# A nanobody against acylphosphatase, mutant by mutant

Let's begin with a phenylalanine. Its ring sat on a strand of our target, an acylphosphatase from Pseudomonadota, and shared that surface with an isoleucine, a valine, a pair of acidic residues and some arginines.

Here is the target: MARTVHVIVFGKVQGVGYRAWTEYKARMAGLSGWVRNRRDGTVEALFSGEPDVVDAMAQACSRGPRLSAVEDVVTTEREEEPAPGFQVLPTA

And here is the starting nanobody: EVQLVESGGGLVQPGRSLTLSCAASGFESRYNVVGWYRQAPGKQRELVAAISSKGAYYADSVKGRFTISRDNAKNSIYLQMNSLRPEDTALYYCAARLRKLFKTYWGQGTQVTVSS

In silico complex, binder last:
Amino acid sequence: MARTVHVIVFGKVQGVGYRAWTEYKARMAGLSGWVRNRRDGTVEALFSGEPDVVDAMAQACSRGPRLSAVEDVVTTEREEEPAPGFQVLPTA
Amino acid sequence: EVQLVESGGGLVQPGRSLTLSCAASGFESRYNVVGWYRQAPGKQRELVAAISSKGAYYADSVKGRFTISRDNAKNSIYLQMNSLRPEDTALYYCAARLRKLFKTYWGQGTQVTVSS
Repeated sequence: MARTVHVIVFGKVQGVGYRAWTEYKARMAGLSGWVRNRRDGTVEALFSGEPDVVDAMAQACSRGPRLSAVEDVVTTEREEEPAPGFQVLPTA
Repeated sequence: EVQLVESGGGLVQPGRSLTLSCAASGFESRYNVVGWYRQAPGKQRELVAAISSKGAYYADSVKGRFTISRDNAKNSIYLQMNSLRPEDTALYYCAARLRKLFKTYWGQGTQVTVSS
């Protein structure tokens, strides 16, 4: 029943509170997974939980926090189950 | 209609290089992010590389060996694959996203086999 998606966010998305915003939204939605910056300038995330909640979270990433300018969001299905809870991981 | 056609796959020895090409038609100027996925036998499809106006993403397993590029004038997307390994063996798909539609368009795939 749980659905897991891997997400890459392109745009002006680092240094704008994106990770904190993502963590807050994902935890409020009851999602498991993680978010991190990448040295290539993207934000990377994994969201796992109820399918419609995961889809809504991925769509919310297209807007992001107020200071961001999201160009696009790329999602890919995954079968992995992350640890319970939602974490901010070190920059990769 | 958006159409993506991949080419450039084949059988190569480990350590060699291949260049994959993807010709896109339909909504050429509207693609926000374009990329390459691969699916190995018995595994899920994974994002290999993607490129936008802001930069490029590479999966950790290919970083430093693969390079994605796009030629907007030719409406083409390329994947340069260097130092190929047997674990790179997969069906490689070109993908393009139309942001306003929240939709990903897929090619039919091109097979890359890395074997002695």

Every structure here was computed, and every outcome was a prediction from a modelled interface, with nothing measured. Numbering runs sequentially along each chain, without an antibody scheme.

At the start, the binder's Val33, Ala50, Ser52 and Tyr57 gathered around that ring, the target's Phe10, while its Ser53, Arg97 and Arg99 faced the acidic pair, Glu71 and Asp72. Each mutant was made from the running best and compared with it.

## Lys100Arg

The predicted verdict on Lys100Arg was an improved binder, and it became the running best. This CDR3 position kept its positive charge, and neither side chain touched the target consistently, so the contacts left the gain unexplained.

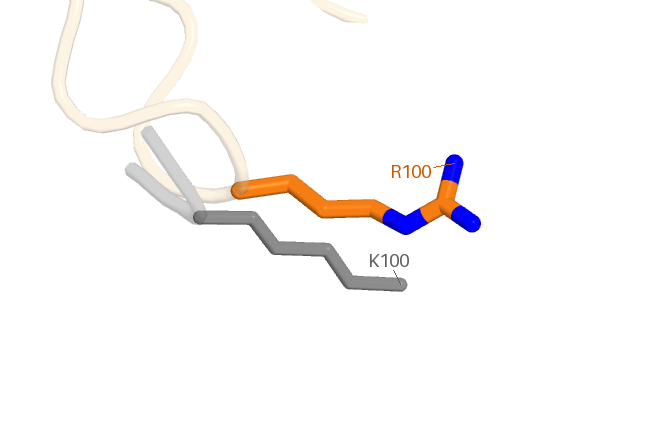
Lys100Arg, with the old side chain gray and the new one orange; target residues, blue elsewhere, are too distant to appear. Only one of the repeated predictions is pictured each time, with dashes for its possible hydrogen bonds; a bond that most other predictions lack is treated as absent in the text.

## Ala50Tyr and Ala56Asn

After Ala50Tyr and Ala56Asn, the modelled interface was plausibly far less stable. In CDR2, Ala50 had rested against the target's Phe10, and Ala56 had grazed its Asp40. The mutant could not be placed reliably. Tyrosine may have crowded the ring, but we can't separate the two mutations.

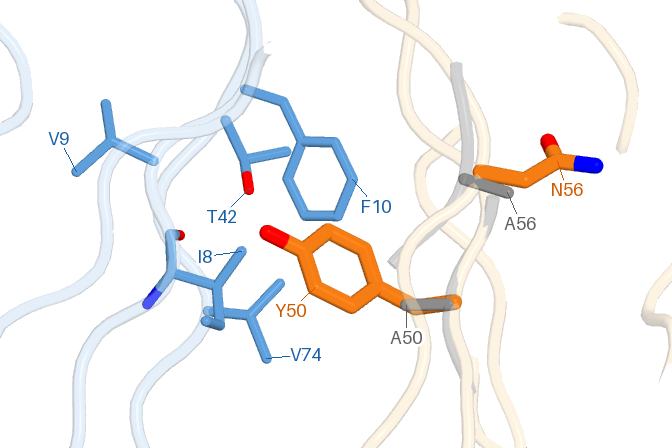
Ala50Tyr and Ala56Asn, laid onto the earlier pose, with target Ile8, Phe10, Thr42 and Val74.

## Arg99Leu

Arg99Leu was worth a look because it impaired predicted binding. This CDR3 arginine had lain against the target's Glu71 and Asp72 and hydrogen-bonded to its backbone at Ser62, Val70 and Glu71. Leucine, with no charge or side-chain donors, found no lasting contact.

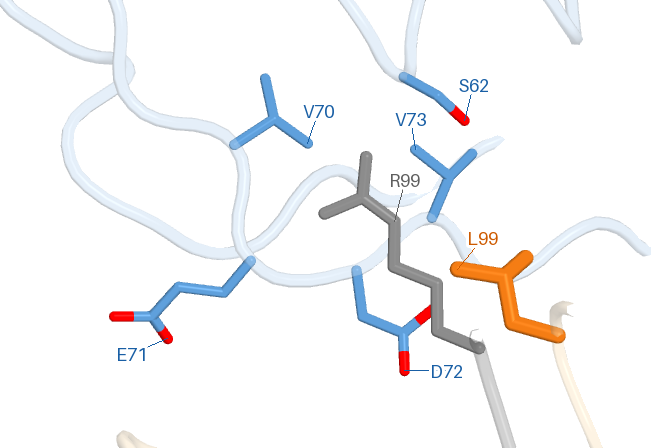
Arg99Leu beside target Ser62, Val70, Glu71 and Asp72.

## Ser52Gly

For predicted binding, Ser52Gly was severely detrimental. The CDR2 serine had touched target Phe10 and hydrogen-bonded to Glu71, whereas glycine hardly reached either. The binder's Tyr37, Tyr57 and Arg99 also lost packing, so this small side chain may have helped seat the wider interface.

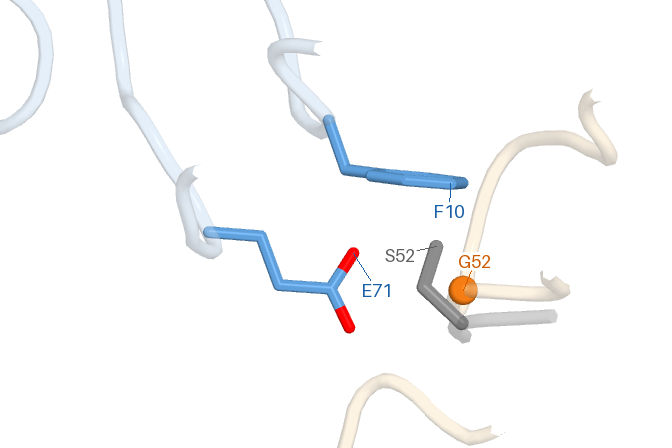
Ser52Gly beside target Phe10 and Glu71.

## Ser52Lys

Following Ser52Lys, the nanobody was expected to bind less tightly. Lysine still met target Phe10 and bonded to the Glu71 backbone. But the binder's Ser53 lost its backbone bond to Glu71, and its Lys54 and Tyr57 came off target Gly11 and Phe10. The longer chain probably displaced its neighbours.

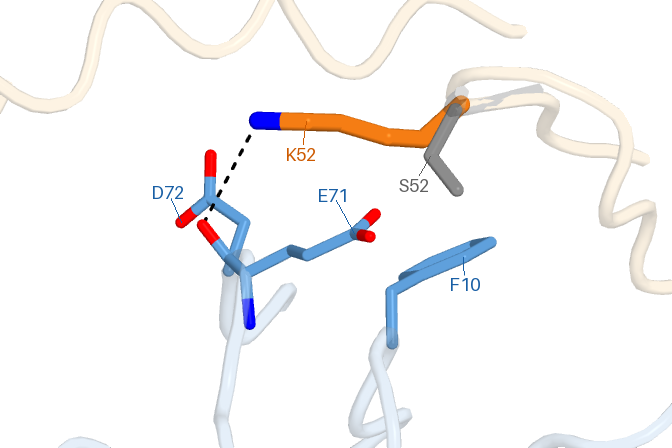
Ser52Lys with target Phe10, Glu71 and Asp72.

## Tyr57Val

For Tyr57Val, the computed verdict was a greatly impaired binder. This CDR2 tyrosine had spanned the target's Ile8, Phe10 and Arg38, and with valine no dependable pose emerged. A short, branched side chain presumably could not cover what the aromatic ring had.

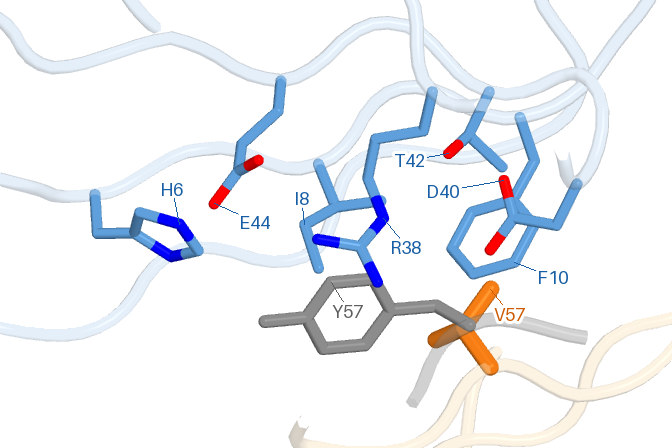
Tyr57Val among target residues including Ile8, Phe10 and Arg38.

## Ala56Pro

The modelled interface after Ala56Pro was plausibly less stable. Both residues merely brushed target Asp40, although the binder's Tyr37 lost its packing against target Thr76. Proline may have constrained the CDR2 backbone, but the local contacts offered no explanation.

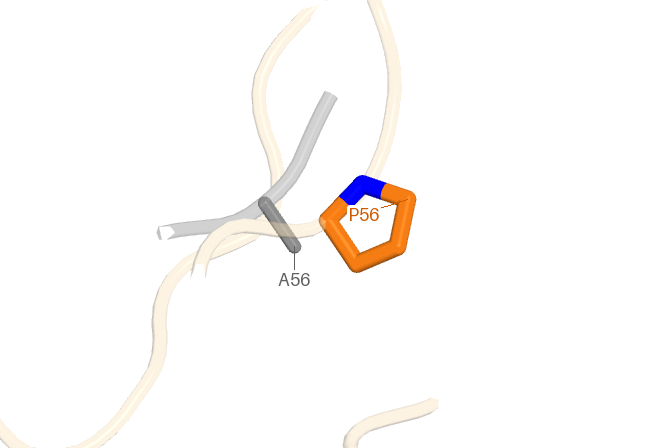
Ala56Pro, with no target residue near enough to draw.

## Ser52Ile and Arg99Lys

Ser52Ile with Arg99Lys deserved a look because it sharply weakened predicted binding. Isoleucine lay against target Phe10, Glu71 and Asp72 but lacked serine's hydrogen bond. Of the arginine's contacts, lysine kept only the bond to the Glu71 backbone. Both positions gave up polar interactions, and either could have been responsible.

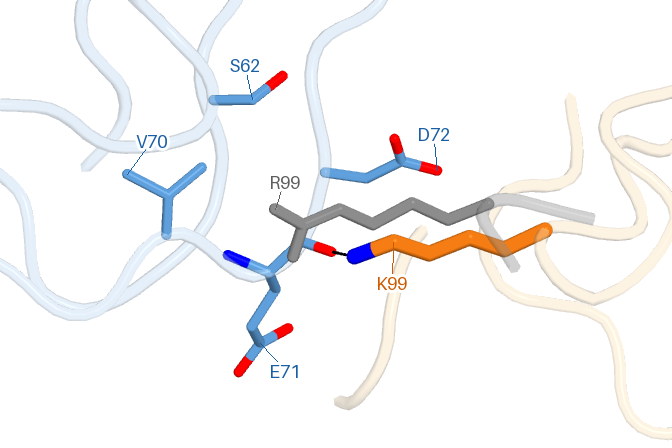
Arg99Lys with target Ser62, Val70, Glu71 and Asp72.

## Ser53Arg and Arg97Thr

For predicted binding, Ser53Arg with Arg97Thr was beneficial, and both were carried forward. In CDR2, Arg53 replaced serine's hydrogen bonds to target Glu71 with packing and a salt bridge. In CDR3, Thr97 gave up the packing and salt bridge with target Asp72. Notice that a positive charge effectively moved between the two acids. Its new place may have suited it better, though the gain belonged to the pair.

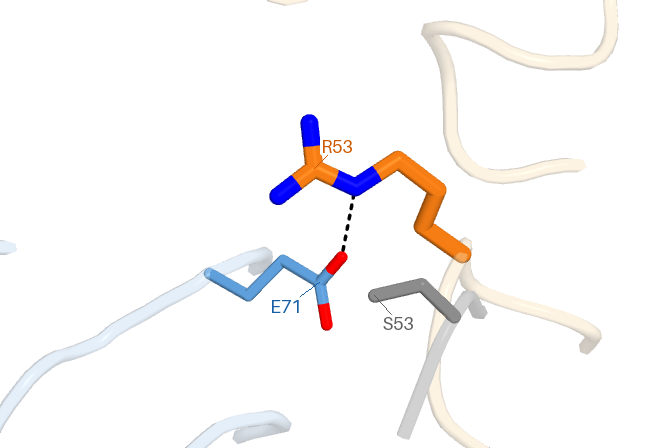
Ser53Arg beside target Glu71.

## Phe102Tyr

Following Phe102Tyr, the mutant was expected to bind about as tightly as the running best, and it was not kept. The CDR3 phenylalanine had only skimmed target Gln59, and the added hydroxyl found no steady partner on the target.

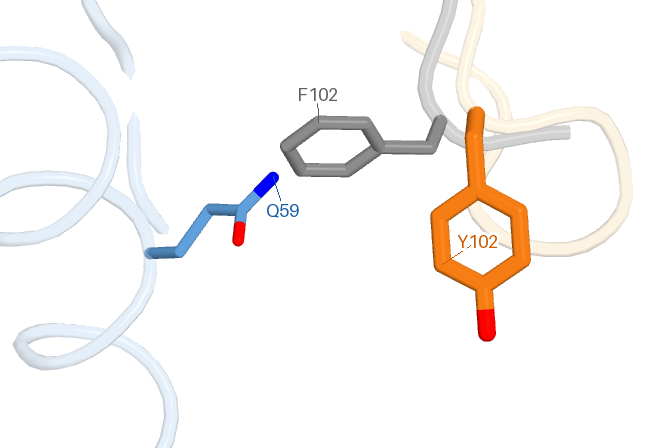
Phe102Tyr near target Gln59.

## Gly55Gln

The predicted verdict on Gly55Gln was an improved binder, our new running best. Glycine had scarcely reached target Phe10. Glutamine leaned on the ring and hydrogen-bonded to the target backbone at Gly11 and Gly41, while the binder's Val33 regained contact with Phe10. That extra reach from CDR2 apparently outweighed the loss of Ser52's bond to target Glu71.

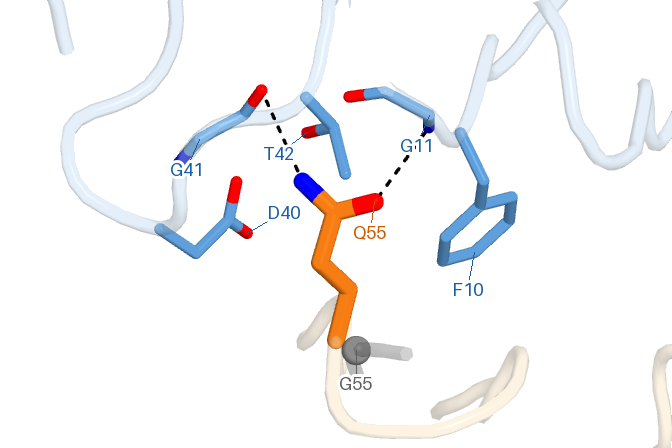
Gly55Gln with target Phe10, Gly11 and Gly41.

## Glu28Leu and Arg53Ser

After Glu28Leu and Arg53Ser, the computed interface was plausibly less stable. Position 53 traded its salt bridge with target Glu71 for the earlier hydrogen bonds. Position 28, in CDR1, made no lasting target contact either way. It's tempting to blame the salt bridge, but this mutant could not establish that.

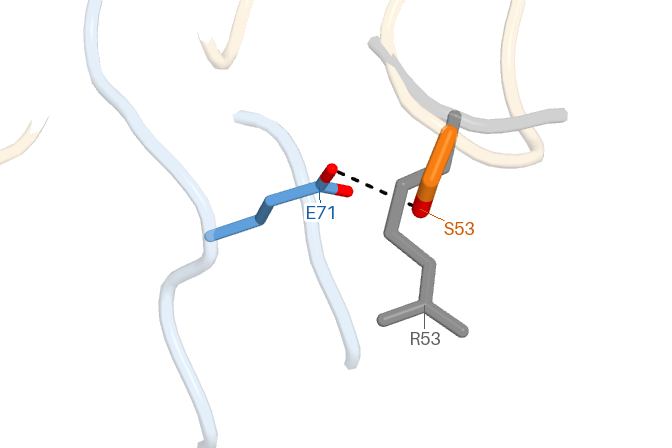
Arg53Ser beside target Glu71.

## Tyr58Phe

Tyr58Phe was worth a look because it left predicted binding essentially unmoved. This CDR2 residue bonded to target Arg38 through its own backbone, which phenylalanine did too, so the hydroxyl seemed dispensable. The running best kept tyrosine.

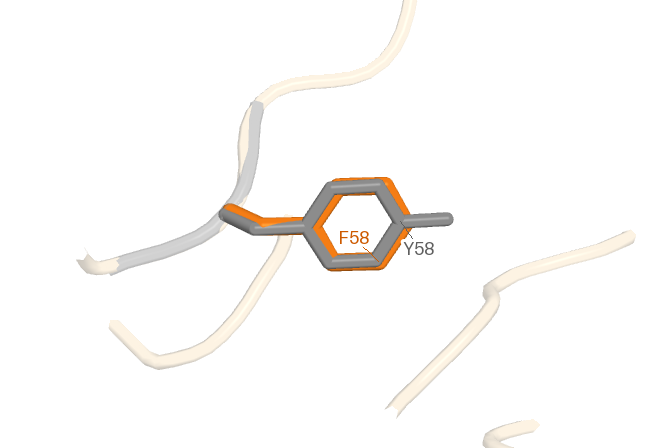
Tyr58Phe, with no target residue within drawing range.

## Thr97Arg and Phe102Ser

For predicted binding, Thr97Arg with Phe102Ser was neutral, and neither was kept. Arg97 recovered its salt bridge to target Asp72, while position 102 remained disengaged. However, the binder's Ser52 lost its hold on Asp72, and its Leu47 left target Val74, so gains and losses may have cancelled.

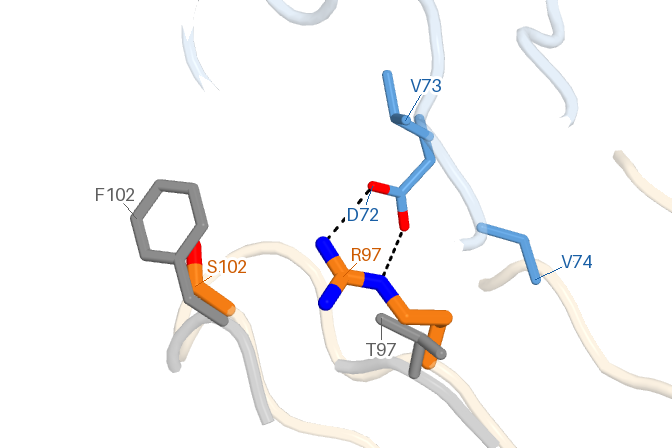
Thr97Arg and Phe102Ser with target Asp72, Val73 and Val74.

## Glu28Leu

Following Glu28Leu alone, the nanobody was expected to bind less tightly. Neither residue held a target contact, so the cause was unclear, although the binder's Leu47 and Ser52 lost some packing. Think back to its pairing with Arg53Ser: that decline need not have come from the salt bridge at all.

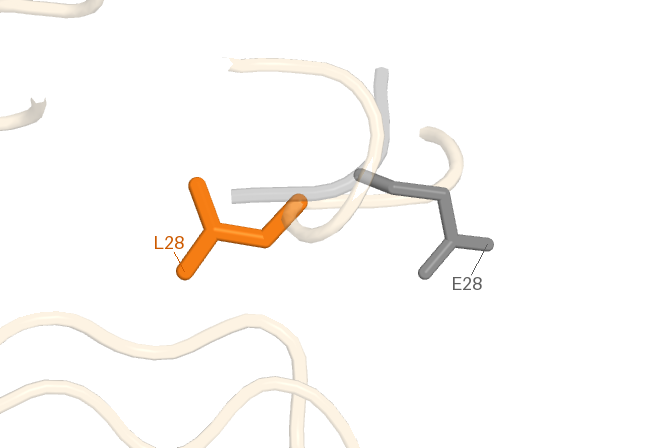
Glu28Leu, with the target too distant to draw.

## Phe102Ser

The computed verdict on Phe102Ser alone was an equivalent binder, and phenylalanine stayed. Neither side chain engaged the target steadily. This suggested that Thr97Arg had also made little net difference in their shared mutant.

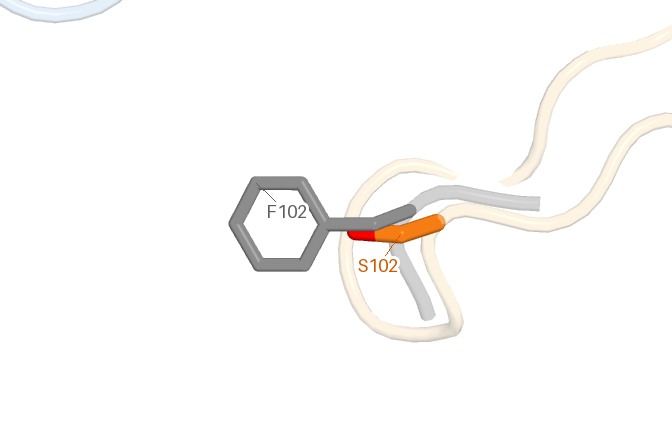
Phe102Ser, with no target residue close enough to show.

## Val33Tyr

The modelled interface after Val33Tyr was plausibly less stable. This CDR1 valine had nestled among the target's Phe10, Asp72 and Val74. Tyrosine kept none of those contacts, probably because it was too large, and the binder's Asp60 also lost a salt bridge to target Arg36.

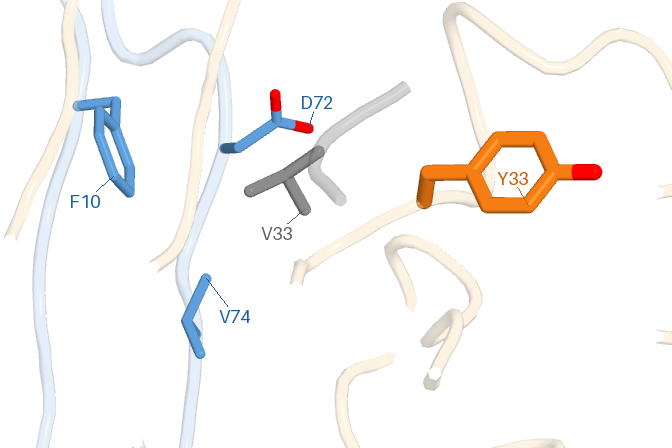
Val33Tyr with target Phe10, Asp72 and Val74.

## Arg53Tyr and Gln55Asn

Arg53Tyr with Gln55Asn merited a look because it greatly impaired predicted binding. Tyrosine lost the salt bridge to target Glu71 and found no replacement. The shorter asparagine still touched target Phe10, but bonded to Asp72 instead of the Gly11 and Gly41 backbone. Charge and reach changed together, so we can't divide the blame.

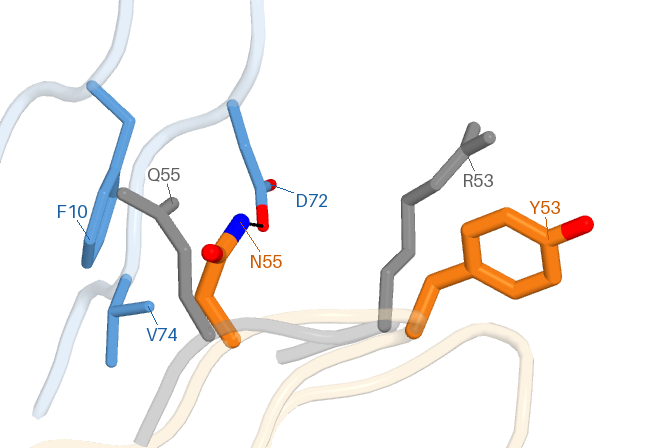
Gln55Asn and Arg53Tyr, with the old binder laid onto the new pose, beside target Phe10, Asp72 and Val74.

## Ala50Ile

For predicted binding, Ala50Ile was detrimental. Isoleucine kept alanine's contact with target Phe10 and added Val74, but the binder's Val33 and Leu47 lost their respective contacts with those same residues. The extra bulk seemed to come at its neighbours' expense, consistent with the earlier mutant containing Ala50Tyr.

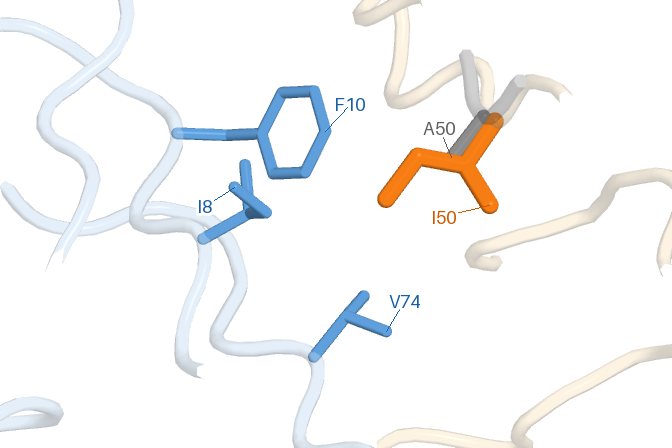
Ala50Ile with target Ile8, Phe10 and Val74.

## Lys100Arg, Ser53Arg, Arg97Thr and Gly55Gln together

The best design of the series carried these four mutations. It ranked far above the start in predicted binding, and its interface was modelled with confidence.

Here is its sequence: EVQLVESGGGLVQPGRSLTLSCAASGFESRYNVVGWYRQAPGKQRELVAAISRKQAYYADSVKGRFTISRDNAKNSIYLQMNSLRPEDTALYYCAATLRRLFKTYWGQGTQVTVSS

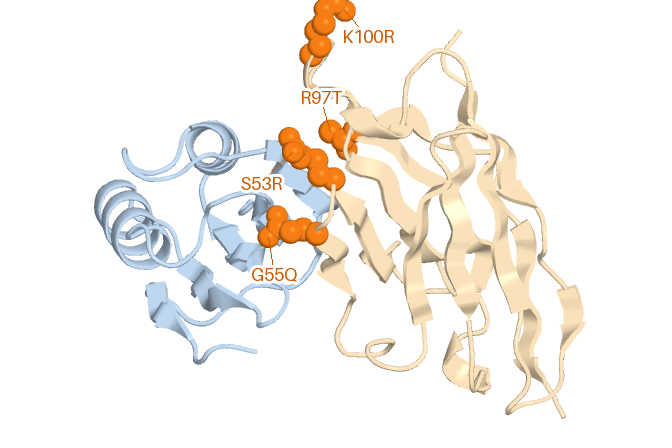
The final complex, with the target pale blue, the binder pale orange and the side chains that differ from the start as orange spheres.

So what did this target want? Around its Phe10, the predictions favored a close fit from the binder: compact valine at 33, small alanine at 50, small polar serine at 52 and aromatic tyrosine at 57. At 55 they favored glutamine, which both touched the ring and reached the target's backbone.

Facing the target's Glu71 and Asp72, they favored arginine at binder position 99, offering both charge and hydrogen bonds. The same may have held at 53, though that arginine was never tested alone. The binder's framework completed the interface, with Tyr37, Gln44 and Leu47 along the target's Val74 to Glu79 stretch and Asp60 against its Arg36 and Arg38, but those positions were never varied.

The predictions tolerated phenylalanine at binder position 58 and either tyrosine or serine at 102. They argued against extra bulk at 33, 50 or 52, glycine at 52, proline at 56, valine at 57, leucine at 99 and, for unclear reasons, leucine at 28. Beside that central phenylalanine, a larger side chain was favored where it added contacts without pushing its neighbours off the ring.